Client: The target is a bacterial cold shock-like protein: MLDVLTKQTKSNHMMTGTIKTLTDKGYGFIAREGEAKDLFFHSKELVDVTFEELKIGDVVSFELVQSEKGPAATQVSRA

The starting nanobody, numbered sequentially, is: QVQLQESGGGSVQAGGSLKLSCAASGRTSSIYIMGWFRQAPGQDREFVATIRRSGSTDYADSVKGRFTISRDNAKNTGYLQMNSLKPEDTAVYYCAADEYDVGGYYEYYDYWGQGTQVTVSS

Predicted complex (target, then binder):
Amino acid sequence: MLDVLTKQTKSNHMMTGTIKTLTDKGYGFIAREGEAKDLFFHSKELVDVTFEELKIGDVVSFELVQSEKGPAATQVSRA
Amino acid sequence: QVQLQESGGGSVQAGGSLKLSCAASGRTSSIYIMGWFRQAPGQDREFVATIRRSGSTDYADSVKGRFTISRDNAKNTGYLQMNSLKPEDTAVYYCAADEYDVGGYYEYYDYWGQGTQVTVSS
């Protein structure tokens, strides 16, 4: 599988993680390697995938955003 | 399923202290995070502080060093110690709780108290 350009484009400011939790309230959490806390994301931040299509265990790419409300993932897509 | 009741609000002069309590009842074993939020007239609800079952805490920048959140898991009660109060802290303070770590995102908390007024006069 040769998808080097796609991987490089996604990884410039993007991180990778695994869907850990999907709630029935339209948000979920991403596990990240080496991080004790899972990362919050809302379904409105999904790109090219719907919340209903996501499964626990899916690998996603995302951008980490910091705010007064805490960290969250944006630009969340399947990796 | 979870009921929250705040207490401890009131009026105080600037520089004073108040301690708020939030008693939880019902399915309290489902509570992972407890938080305090506040709302002044004409403003959006604002994150103040959160505490997780693990004891991990987060604070809004405007209250760091002045407010301390704590919880007593045996009593299913959260607390907010507010020191060095300023007129800008005047608001209705709400206790909130959720089974997931929704942080300071108030719109995603399932359980809310009725609120308690804190008034800080100059």

Consultant: All structures and effects of sequence changes discussed here are inferred from a predictive model, not measured.

Client: What does Y105F do in the binder's CDR3?

Consultant: It ranks higher than the start and becomes the best design so far. The tyrosine lies against target K69 and A72 and hydrogen-bonds to the backbone of G70. Phenylalanine gives up that bond but nestles among F40, K69, G70, P71 and A72, suggesting that this largely nonpolar patch prefers a ring without a hydroxyl. Binder Y106 also gains contact with K69, and framework D61 no longer sits near the like-charged target E68.

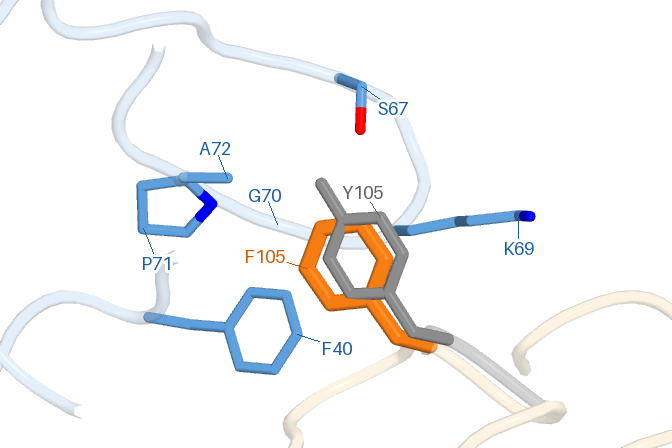
Y105F is shown near target F40, K69, G70, P71 and A72, with the old side chain gray, the new one orange and target residues blue. These views use one predicted model apiece and draw its polar contacts as dashes; the discussion ignores those that don't recur across predictions.

Client: With F105 in place, what about Y100A, also in CDR3?

Consultant: The calculation strongly disfavors it. The tyrosine spreads across target T21, T23, Y27 and F29, all on strands, and with alanine the model finds no reliable binding arrangement. A methyl group presumably covers too little of that surface.

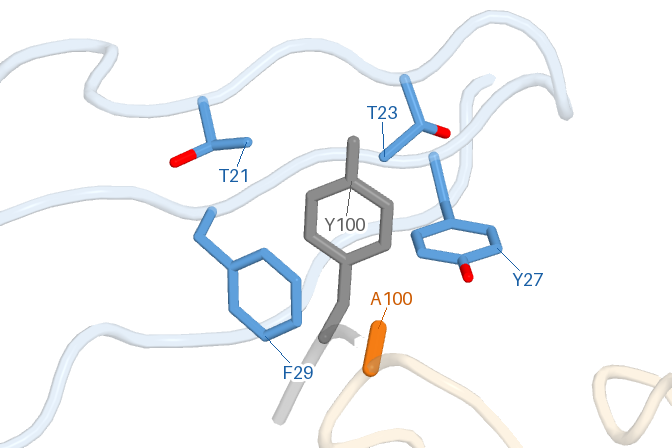
Y100A is shown with target T21, T23, Y27 and F29.

Client: How does F105L compare?

Consultant: It scores below the best design so far. Leucine still meets target F40 and K69 but loses G70, P71 and A72. Being nonpolar seems insufficient here, with the broad, flat ring better able to span the patch.

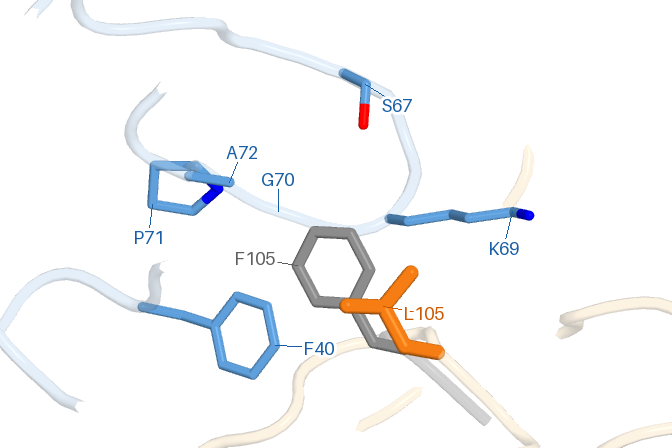
F105L is shown among target F40, K69, G70, P71 and A72.

Client: Next is S56E/Y100V.

Consultant: That variant ranks far lower. Binder S56, in CDR2, only grazes target K37, while Y100 covers T21, T23, Y27 and F29. The new complex is too uncertain to show whether glutamate pairs with the lysine. Losing the ring is a plausible cause given Y100A, but the two edits are not separated.

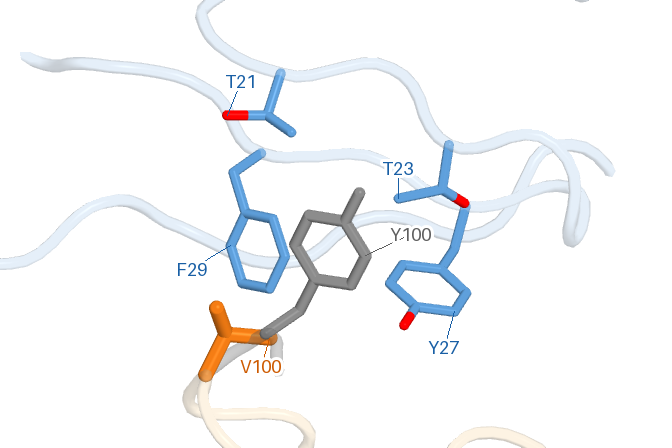
The Y100V edit appears beside target T21, T23, Y27 and F29.

Client: And Y100R?

Consultant: It is predicted to destabilize the complex severely, leaving no trustworthy placement for the binder. Arginine has length, but its flexible, charged side chain is probably a poor substitute for a ring lying against target Y27 and F29.

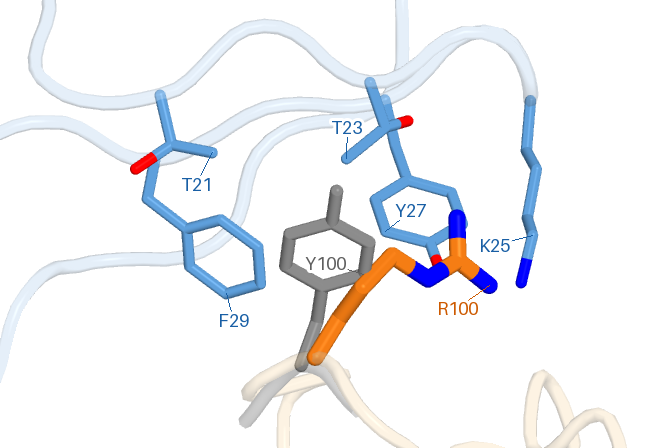
Y100R, overlaid on the earlier design's pose, is shown with target T21, T23, K25, Y27 and F29.

Client: What happens with V102L in CDR3?

Consultant: The calculation favors it, so it joins F105 in the best design so far. In the preceding design, valine touches only target Y27, whereas leucine reaches both Y27 and F40. The extra carbon likely lets it bridge the two aromatic rings and bury more nonpolar surface.

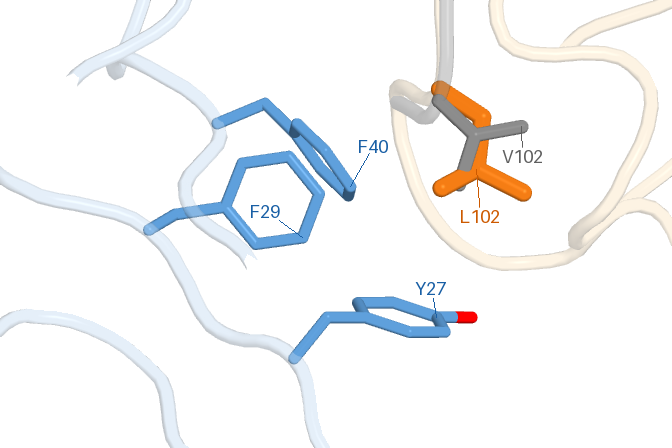
V102L is shown next to target Y27, F29 and F40.

Client: Further along that loop, what does G104Y do?

Consultant: It scores far below the best design so far. The binder's glycine forms a hydrogen bond with target K69, backbone to backbone, and with tyrosine no convincing complex emerges. Glycine permits close approaches and unusual backbone angles, either of which this contact may need.

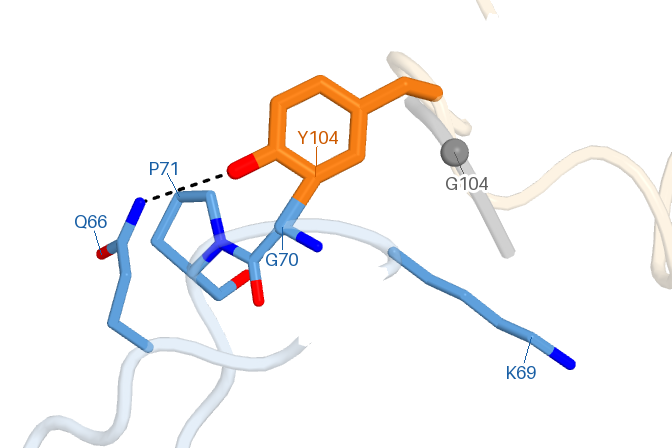
G104Y is shown with target Q66, K69, G70 and P71.

Client: How does L102Y fare?

Consultant: It ranks much lower. Leucine's contacts with target Y27 and F40 give way to a binding arrangement the model cannot settle on. Aromatic neighbors do not guarantee room for another ring, and tyrosine may simply be too bulky.

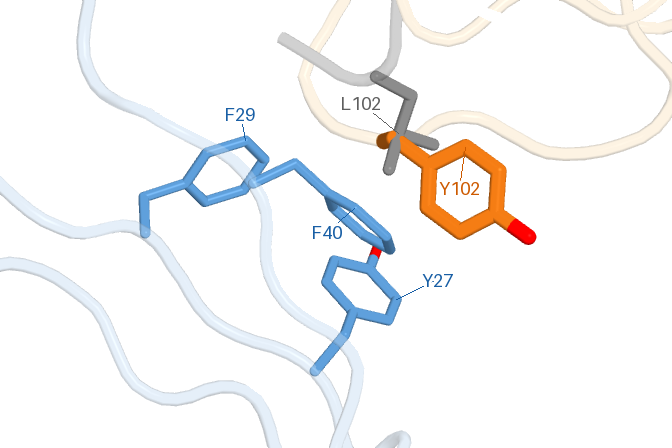
L102Y appears alongside target Y27, F29 and F40.

Client: What about G104F?

Consultant: This is heavily disfavored too. As with tyrosine, the binder has no dependable placement, so the backbone bond to target K69 cannot be assessed. That points to the ring's bulk or the loss of glycine, rather than the hydroxyl.

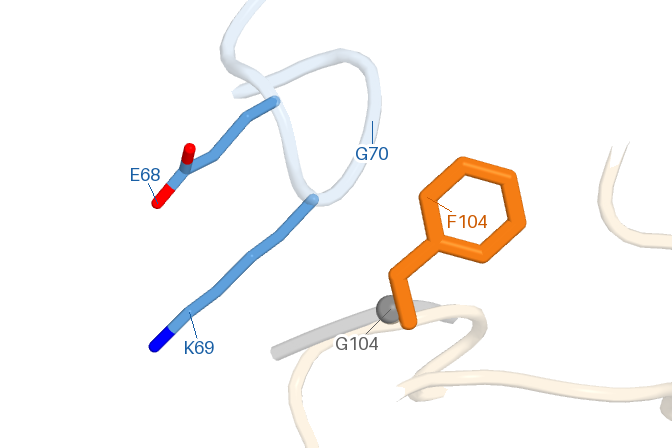
G104F is shown beside target E68, K69 and G70.

Client: Near the end of CDR3, what does D110Q change?

Consultant: The ranking is essentially unchanged, and D110 stays. Aspartate forms a salt bridge with target K25, and glutamine replaces it with a hydrogen bond to the same lysine. A neutral polar partner apparently serves about as well as a charged one.

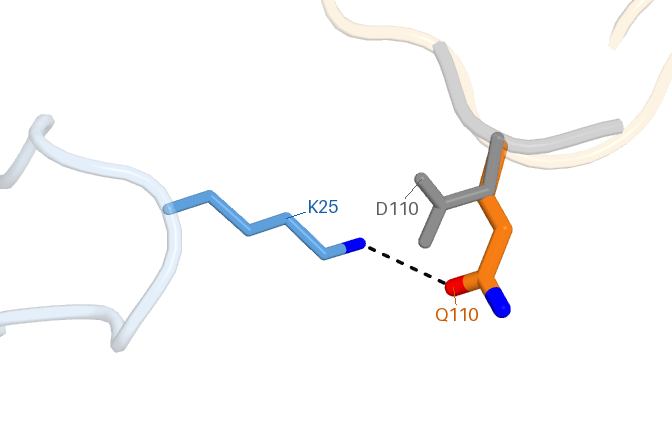
D110Q is shown with target K25.

Client: And G104K?

Consultant: It is predicted to destabilize the complex greatly. Lysine rests against target K69, but the backbone hydrogen bond disappears, and neighboring binder F105 loses G70, P71 and A72. Binder D110 gains some packing with target K25, evidently too little to compensate. Together with the aromatic variants, this suggests that a large side chain at 104 disturbs the fit against the target's loop.

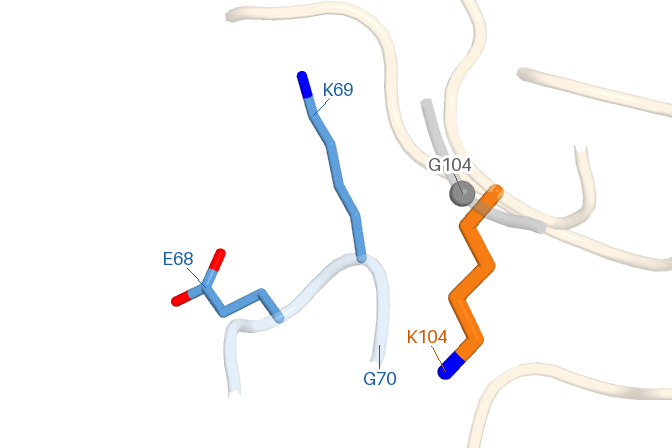
G104K is shown near target E68, K69 and G70.

Client: How does S56K/D101G come out?

Consultant: Far below the best design so far. Binder S56 and D101 make only glancing contact with target K37 and F29, respectively, yet the variant has no credible docked arrangement. Those faint contacts do not explain the drop. Lysine might repel K37, or glycine might loosen CDR3, but neither edit is isolated.

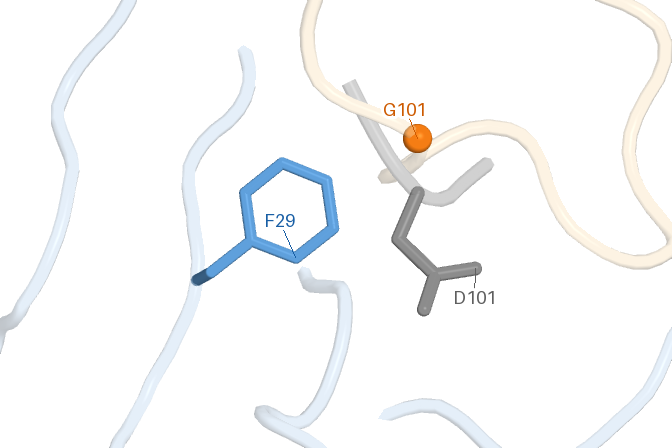
The D101G edit, superimposed on the earlier design's pose, is shown with target F29.

Client: What about S56R/Y108W?

Consultant: The pair ranks lower. Arginine turns a marginal contact with target K37 into a close meeting of positive charges. In CDR3, tryptophan keeps the tyrosine's contacts with target Y27, F40 and H42, while binder D110 gains packing against K25. Repulsion is a reasonable suspect, although the larger ring could also be responsible.

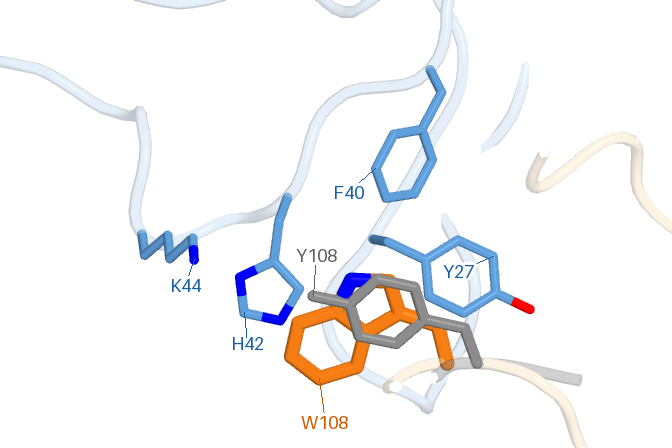
The Y108W edit is shown among target Y27, F40, H42 and K44.

Client: And G103Y/Y108K?

Consultant: The calculation disfavors that combination by a wide margin, and the binder's position becomes uncertain. Beforehand, binder G103 just brushes target K69, and Y108 lies against Y27, F40 and H42. Added bulk at 103 could distort CDR3, and lysine at 108 removes a ring from an aromatic cluster. Either or both may matter.

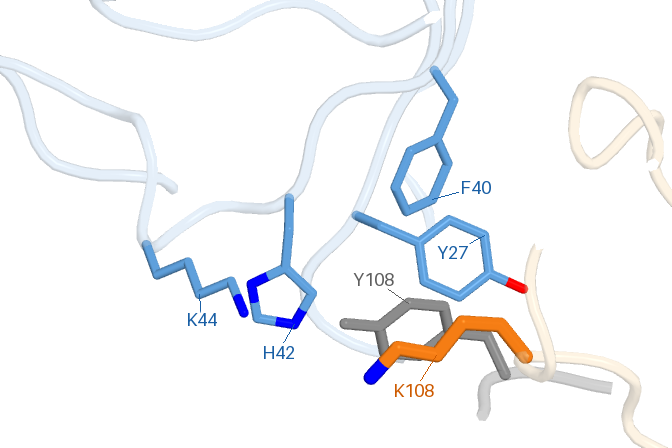
The Y108K edit, placed on the earlier design's pose, is shown with target Y27, F40, H42 and K44.

Client: Returning to position 100, what does Y100L do?

Consultant: It scores below the tyrosine version, though less drastically than the alanine or arginine variants. Leucine holds on to target T21, Y27 and F29 but loses T23. A sizable nonpolar side chain thus seems to do part of the job, while tyrosine covers more of the surface.

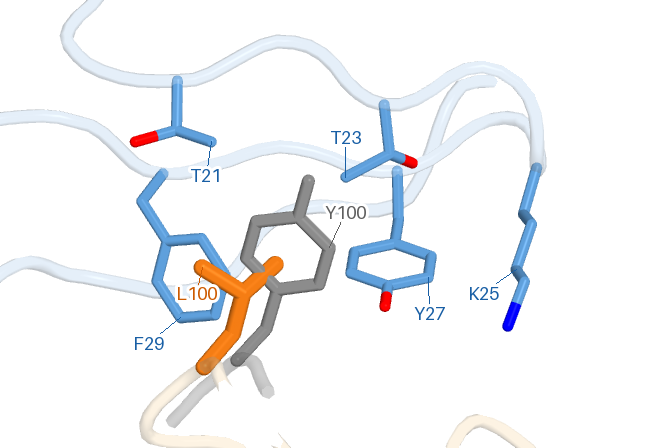
Y100L is shown with target T21, T23, K25, Y27 and F29.

Client: How about L102I?

Consultant: It ranks far lower. Isoleucine touches target Y27 and F40 just as leucine does, so the contacts do not account for the difference. Exact shape may matter, since isoleucine and valine both branch next to the backbone and both trail leucine, but that does not explain why this drop is so large.

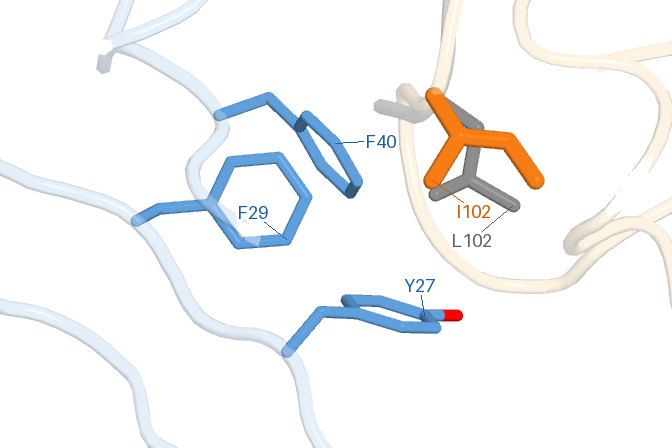
L102I appears next to target Y27, F29 and F40.

Client: What is the effect of R52T/D98N?

Consultant: The pair is predicted to stabilize the complex, and both edits enter the best design so far. In CDR2, R52 sits near the like-charged target K37, whereas threonine makes no persistent target contact. In CDR3, D98 has a salt bridge with target K25, and asparagine instead hydrogen-bonds to Y27. Binder D58 also loses its salt bridge with K37. Relief of repulsion or the hydrogen bond may outweigh those losses, but neither edit can be credited alone.

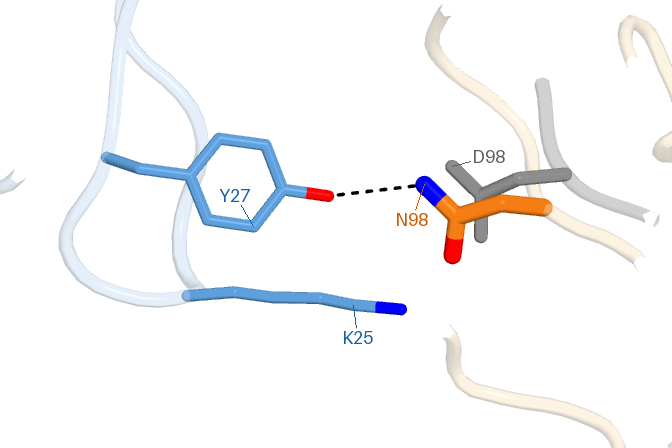
The D98N edit is shown with target K25 and Y27.

Client: What does E99S do in CDR3?

Consultant: It scores far below the best design so far. Neither glutamate nor serine keeps a stable contact with the target, although binder F105 loses its contact with target P71. That hardly explains so large an effect. E99 may help hold CDR3 in shape, but this is only an inference.

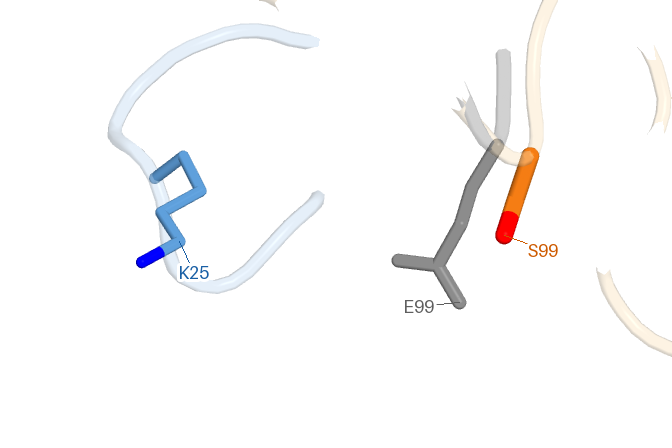
E99S is shown with target K25.

Client: Which design is best overall?

Consultant: The one carrying R52T/D98N/V102L/Y105F, which ranks far higher than the start and has a confidently predicted interface. Its sequence is: QVQLQESGGGSVQAGGSLKLSCAASGRTSSIYIMGWFRQAPGQDREFVATITRSGSTDYADSVKGRFTISRDNAKNTGYLQMNSLKPEDTAVYYCAANEYDLGGFYEYYDYWGQGTQVTVSS

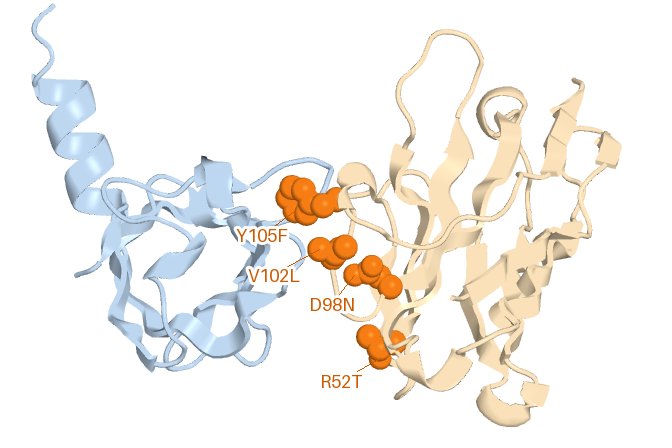
The whole final complex is shown with the target pale blue, the binder pale orange and the side chains that differ from the start as orange spheres.

Client: What does this target want from a binder?

Consultant: The predictions favor a CDR3 that covers the target's aromatic strand surface and fits closely against its K69 loop. On the binder, they favor tyrosine at 100 over target T21, T23, Y27 and F29, leucine at 102 bridging Y27 and F40, and phenylalanine at 105 spanning F40 and K69 through A72. Glycine at 104 supplies the backbone bond to K69, which binder Y106 also touches and E107 engages in a salt bridge. Y108 lies against target Y27, F40 and H42, though it is never varied alone.

Around that core, neutral polar groups can serve. Binder N98 hydrogen-bonds to target Y27, and aspartate or glutamine at 110 suits target K25 about equally.

The calculations argue against replacing Y100 with small, aliphatic or positively charged residues, putting large side chains at 104, using isoleucine or tyrosine at 102, or shrinking F105 to leucine. More tentatively, they discourage positive charge in CDR2 near target K37. They also favor keeping binder E99, even though it has no lasting contact with the target.